Student: Which surface of the target does this antibody cover?

Tutor: It covers a mostly helical face of barstar, the bacterial inhibitor of barnase, along with a neighboring strand and loop. All the structures and binding effects we discuss are computed, not measured.

Student: Here is the target sequence: MDERREAIEIDLSAVTTPGELHTVLASALGFPDFYGRNWAAFWDAITGLVEMPRRLRLVGWAGFAAQLPDEARHLRGCLADALTQFPEWSAAVEAVEPSTAPDDGGW

And here is the starting antibody Fv: VH: QVQLQQWGAGLLKPSETLSLTCAVYGGSLSEDEWSWIRQPPGKGLEWIGEIYYNGSAVYNPSLKSRVTMSVDTSKNQFSLKVSSVTAADTAVYFCARSDFLTQAMDVWGKGTTVTVSS VL: QSVLTQPPSASGTPGQRVSISCSGSSSNIGSNNVWWYQQLPGTAPKLLIFNNNQRPSGVPDRFSGSKSGTSASLAISGLRSEDEADYYCAAWDESLSAVVFGTGTKVTVL

How do we tell their residues apart?

Tutor: H: marks the antibody's heavy chain and L: its light chain, while residues without a prefix belong to barstar. Numbering is sequential along each chain, not an antibody scheme. Each round is compared with the baseline, the best design so far.

Student: How does the first round go, with H:Phe100Ile in CDR-H3?

Tutor: It ranks worse, so phenylalanine stays. The ring lies against Trp61, Arg76, Val93, Glu94 and Ala95, bridging helix and strand. Isoleucine keeps the backbone hydrogen bond to Arg76 but packs only against Trp61 and Ala95. A smaller, branched side chain probably cannot span this patch as a ring does.

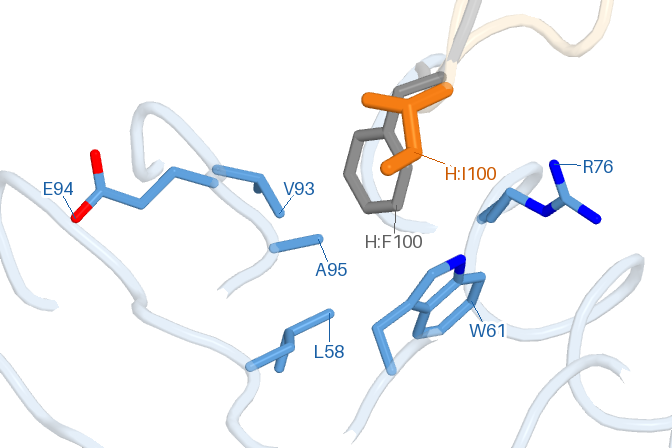
H:Phe100Ile near Trp61, Arg76, Val93 and Ala95, with the old side chain gray, the new one orange and the target's residues blue. In every panel, a dashed line is a polar contact in that particular model; the text counts only contacts that most of the models share.

Student: What about L:Asn51Ser in CDR-L2?

Tutor: The ranking is about the same, and the baseline stands. Asparagine only grazes Ala80 and Asp81, and serine just brushes Asp81, so there seems to be little to lose.

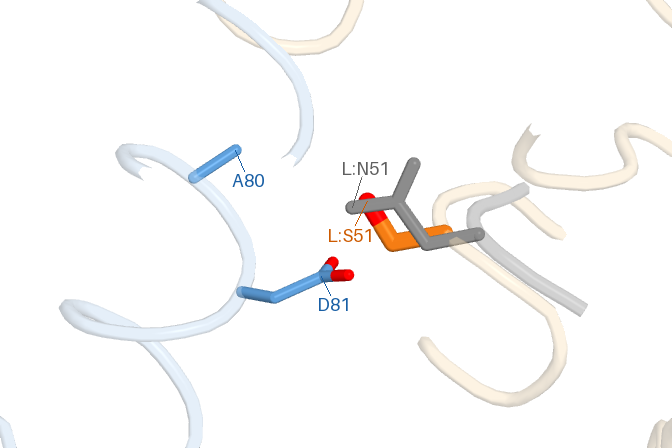
L:Asn51Ser beside the target's Ala80 and Asp81.

Student: And L:Asn33His in CDR-L1?

Tutor: That comes out far ahead in the prediction and becomes the baseline. Histidine preserves asparagine's hydrogen bond to Asp81 and also settles against Gly77. Glycine has no side chain, so a flat ring can approach the helix closely, which may help in this setting. Elsewhere, H:Leu101 gains contact with Arg76, while H:Val58 loses its packing against Pro69 and L:Glu94 its packing against His74.

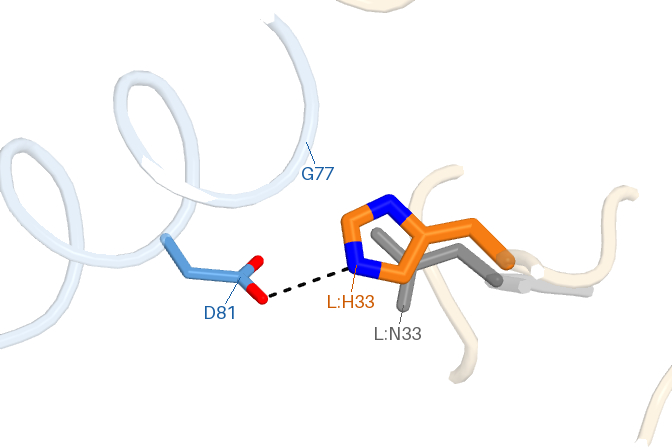
L:Asn33His with the target's Gly77 and Asp81.

Student: What does H:Glu33Asp do in CDR-H1?

Tutor: It ranks level with the baseline and is not kept. Either acid forms a salt bridge with Arg76, suggesting that the exact length matters little. Some packing appears elsewhere, including H:Asn54 against Ala62, without a clear benefit.

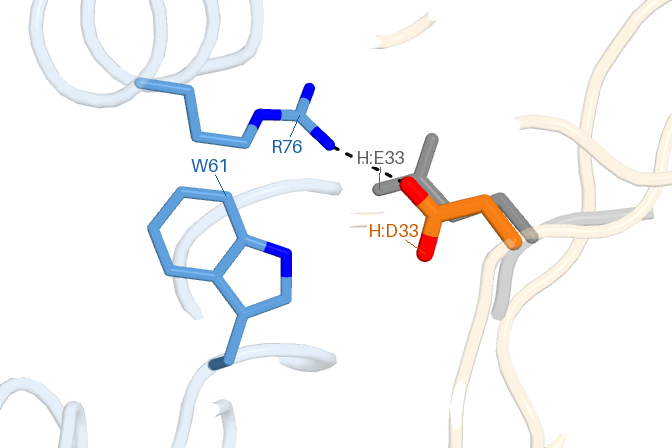
H:Glu33Asp near the target's Trp61 and Arg76.

Student: How does L:Asn32Phe fare in CDR-L1?

Tutor: This variant is expected to be a stronger binder, and it is carried forward. Asparagine hardly reaches Arg73 and His74, whereas phenylalanine rests against both. An aromatic face suits the flat groups of arginine and histidine, a plausible source of the gain. The surroundings shift too: L:Ser97 gains a hydrogen bond to Asp70, and L:Glu94 no longer crowds that residue's like charge, although H:Gln103 loses its bond to the Arg73 backbone.

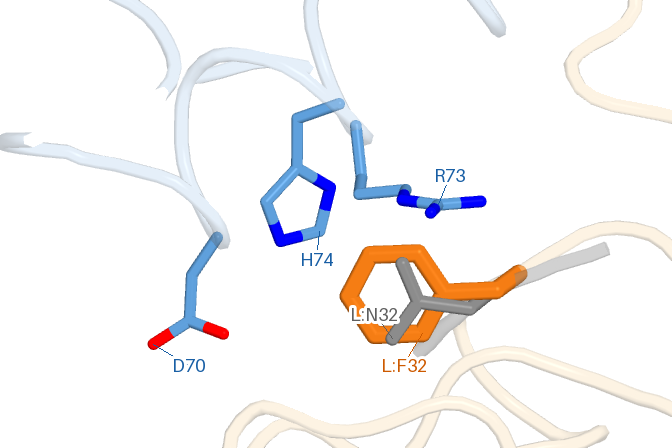
L:Asn32Phe beside the target's Asp70, Arg73 and His74.

Student: What happens when H:Tyr52Leu, H:Gln103Asn and L:Glu94Asp come together?

Tutor: The calculation disfavors them, so none is kept. In CDR-H2, tyrosine covers Ala62, Ala65 and Ala66, but leucine reaches only Ala62. H:Asn103 still touches Arg73 and Arg76 but lacks glutamine's hydrogen bonds to them, and L:Asp94 in CDR-L3 loses the bond to His74. Shorter reach is a likely theme, though the cost cannot be assigned to one mutation.

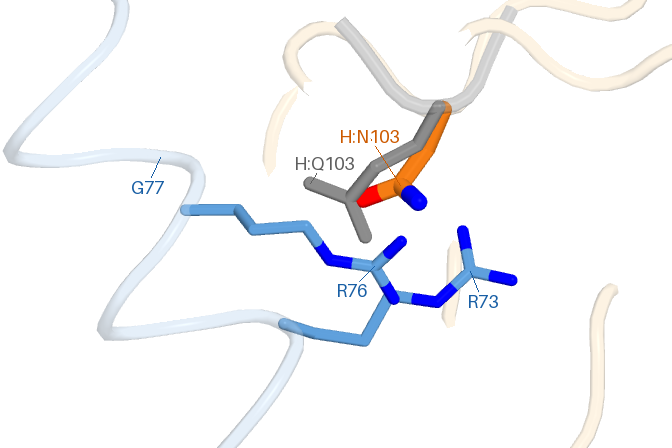
H:Gln103Asn with the target's Arg73, Arg76 and Gly77.

Student: And the round combining H:Leu101Ser, L:Asn51Gln and L:Leu96Ile?

Tutor: It ranks better, and all three enter the baseline. Where asparagine merely skims Ala80, L:Gln51 packs against it and hydrogen-bonds to its backbone, as well as to Asp81 and Thr84. H:Ser101 trades leucine's packing against Arg76, Ala80 and Val93 for a backbone hydrogen bond to Arg76, while H:Gln103 loses its bonds to Arg73 and Arg76. Neither residue at L:96 makes lasting contact with barstar. The longer polar reach at L:51 is an appealing explanation, but no variant isolates it.

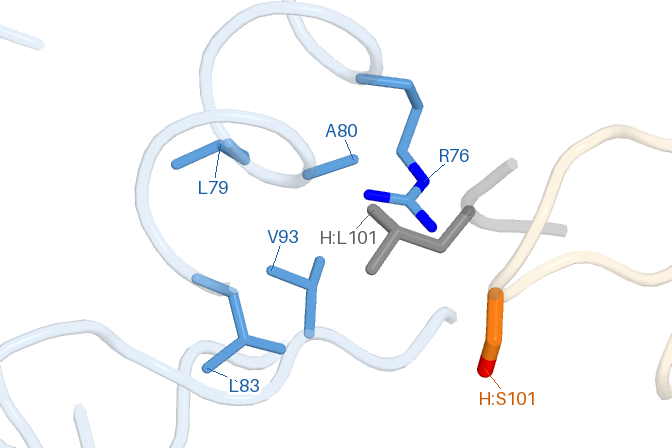
H:Leu101Ser near the target's Arg76, Ala80 and Val93.

Student: What comes of H:Tyr53Arg in CDR-H2?

Tutor: The prediction is essentially unchanged, and tyrosine remains. Its ring touches Ala62 and Glu97, while arginine finds no steady partner, despite the nearby acid. Those ring contacts apparently contribute little.

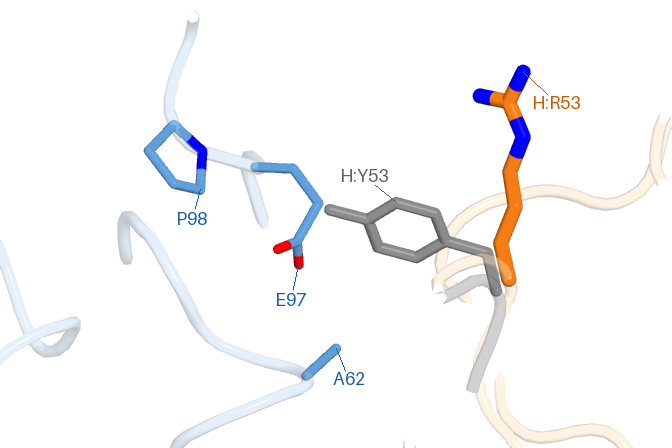
H:Tyr53Arg with the target's Ala62, Glu97 and Pro98.

Student: How about H:Ser101Ile in CDR-H3?

Tutor: It roughly ties with the baseline, which keeps serine. The backbone hydrogen bond to Arg76 disappears, and isoleucine only brushes Val93. This suggests that serine's bond is not essential.

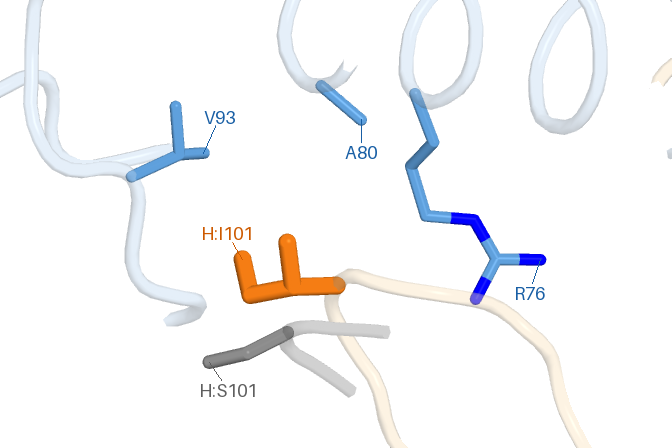
H:Ser101Ile beside the target's Arg76, Ala80 and Val93.

Student: Where does the combination of H:Gln103Met, L:His33Leu and L:Trp92Phe land?

Tutor: It comes out behind in the prediction and is dropped. L:Leu33 cannot make histidine's hydrogen bond to Asp81 and scarcely meets Gly77. In CDR-L3, L:Phe92 still lies against Pro69 and Arg73, but it touches Asp70 without tryptophan's hydrogen bond. H:Met103 adds contact with Arg73, while L:Gln51 loses its bonds to Ala80 and Asp81. Removing donors from both aspartates may be the cost, though the mutations are not separated.

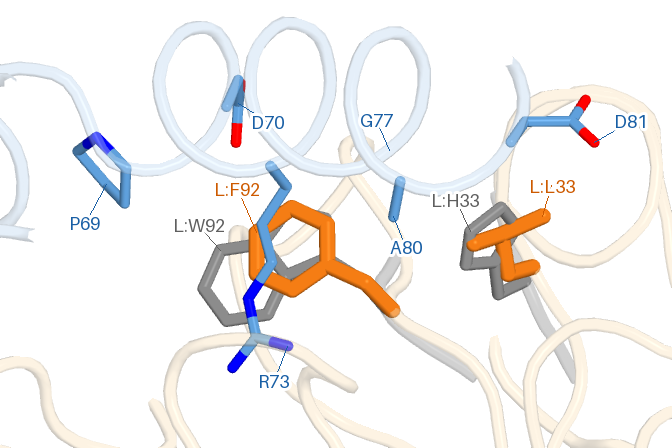
L:Trp92Phe and L:His33Leu with the target's Pro69, Asp70, Arg73, Gly77 and Asp81.

Student: What if L:His33Asn restores the starting residue?

Tutor: It ranks about the same, and histidine stays. Asparagine keeps the bond to Asp81 but gives up packing against Gly77 and Asp81. Meanwhile, H:Gln103 gains a hydrogen bond to the Gly77 backbone, and L:Gln54 meets Thr84. Histidine's large earlier advantage therefore seems to depend on context. These contacts, or the mutations adopted since, may cover for its absence.

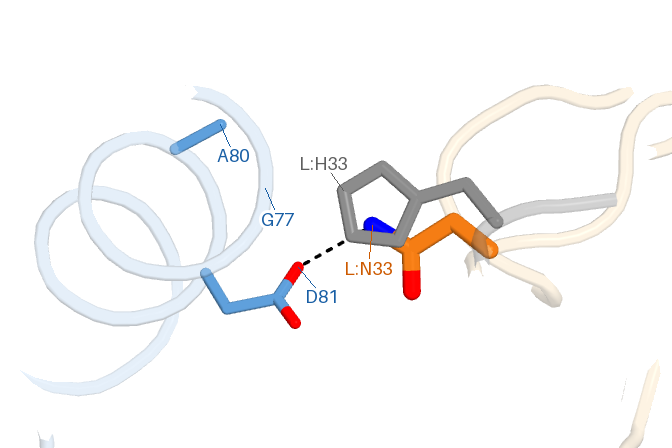
L:His33Asn near the target's Gly77, Ala80 and Asp81.

Student: And H:Ser101Ile, L:Phe32Asn and L:His33Asn together?

Tutor: That design is expected to be a weaker binder, so the baseline holds. L:Asn32 makes only glancing contact with Arg73 and His74, and L:Asn33 keeps just the bond to Asp81. H:Ile101 packs against Ala80 and Val93, and H:Gln103 regains its bonds to the arginines, without making up the difference. Since the other two mutations are neutral alone, suspicion falls on losing phenylalanine, or on losing both neighboring rings at once.

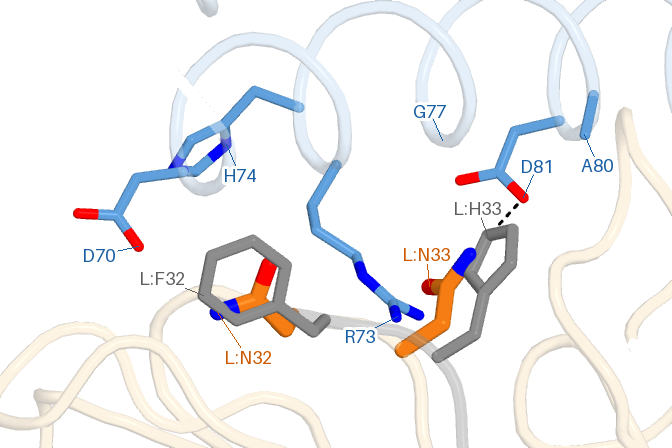
L:His33Asn and L:Phe32Asn beside the target's Arg73, His74, Gly77 and Asp81.

Student: How does H:Phe100Tyr compare?

Tutor: The calculation has no clear preference, and phenylalanine is retained. Tyrosine keeps the packing against Trp61, Arg76 and Ala95 and the backbone bond, but loses Val93 and Glu94. Set beside the isoleucine result, this suggests that a ring against Arg76 matters more than those lost strand contacts.

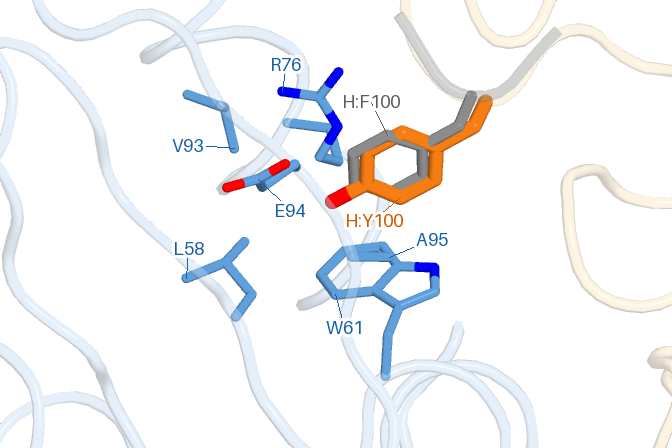
H:Phe100Tyr with the target's Trp61, Arg76, Val93, Glu94 and Ala95.

Student: What about H:Glu50Asp in CDR-H2?

Tutor: The ranking hardly moves, so glutamate stays. Both form a salt bridge with Arg73, whose long, flexible side chain can probably accommodate either acid.

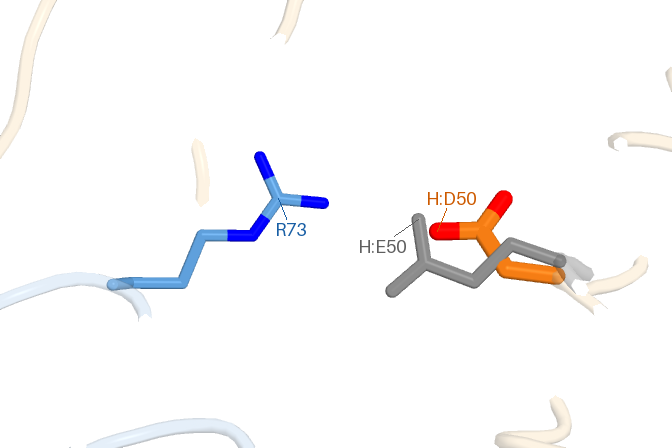
H:Glu50Asp beside the target's Arg73.

Student: What is the result of H:Gln103Tyr, L:His33Tyr and L:Gln51Lys?

Tutor: The set ranks worse and is not adopted. Both tyrosines add contacts: H:Tyr103 reaches Arg73, and L:Tyr33 hydrogen-bonds to the Gly77 backbone. However, L:Lys51 keeps only the bond to Thr84, losing Ala80 and Asp81, and H:Phe100 slips off Val93. Those losses may outweigh the gains, but no single mutation can be blamed.

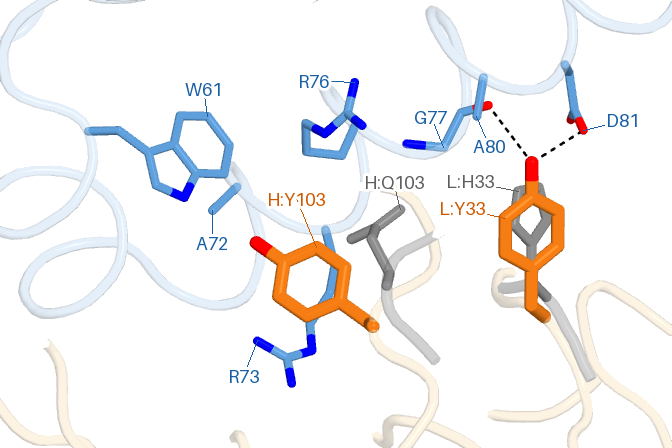
L:His33Tyr and H:Gln103Tyr near the target's Arg73, Arg76, Gly77 and Asp81.

Student: And H:Tyr53Glu with H:Phe100Tyr and L:Ser31Lys?

Tutor: That comes out far behind in the prediction, leaving the baseline in place. Beforehand, H:Tyr53 touches Ala62 and Glu97, H:Phe100 spans helix and strand, and L:Ser31 grazes His74. The variant cannot be placed reliably on barstar, so contacts cannot explain the result. H:Tyr100 is tolerated alone, which points toward the other mutations or the combination. Repulsion between H:Glu53 and Glu97 is only a guess.

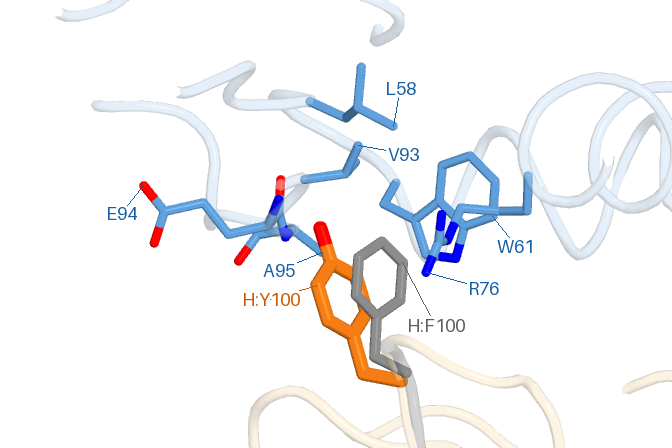
H:Phe100Tyr, with the variant laid onto the earlier design's pose, near the target's Trp61, Arg76, Val93 and Ala95.

Student: Which design is best overall?

Tutor: It is the one carrying H:Leu101Ser, L:Asn32Phe, L:Asn33His, L:Asn51Gln and L:Leu96Ile. It ranks far better than the start, and its interface is predicted with confidence. Its sequence is: VH: QVQLQQWGAGLLKPSETLSLTCAVYGGSLSEDEWSWIRQPPGKGLEWIGEIYYNGSAVYNPSLKSRVTMSVDTSKNQFSLKVSSVTAADTAVYFCARSDFSTQAMDVWGKGTTVTVSS VL: QSVLTQPPSASGTPGQRVSISCSGSSSNIGSFHVWWYQQLPGTAPKLLIFQNNQRPSGVPDRFSGSKSGTSASLAISGLRSEDEADYYCAAWDESISAVVFGTGTKVTVL

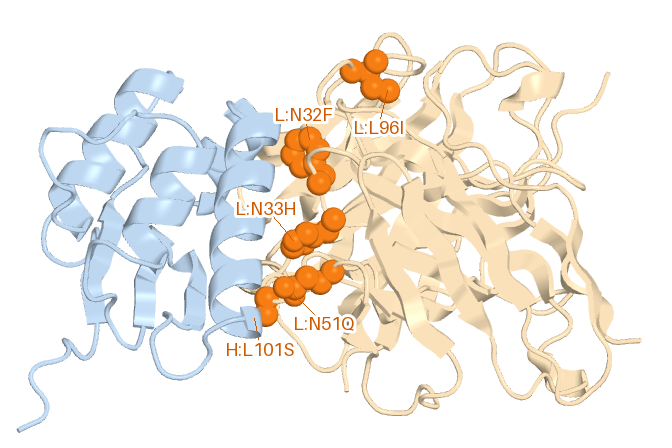
The whole final complex, with barstar pale blue, the antibody pale orange and side chains that differ from the start as orange spheres.

Student: So what does this target want from a binder?

Tutor: The predictions favor an aromatic ring at H:100 against Trp61 and Arg76, and phenylalanine at L:32 against Arg73 and His74. At L:33 they favor histidine, which covers Gly77 and bonds to Asp81, although asparagine does about as well in the final setting.

Around these rings, the favored design supplies polar partners: glutamine at L:51 for Ala80, Asp81 and Thr84, tryptophan at L:92 for Asp70, and glutamate at L:94 for His74. Tyrosine at H:52 covers the alanine patch. The evidence for those four rests mainly on combined mutations. An acid of either length at H:50 pairs with Arg73, and H:53 and H:101 allow some variety.

The predictions argue against replacing the H:100 ring with isoleucine or removing both CDR-L1 rings together. They also disfavor the combinations that shorten contacting side chains, take donors away from Asp70 and Asp81, or put new charges at both H:53 and L:31.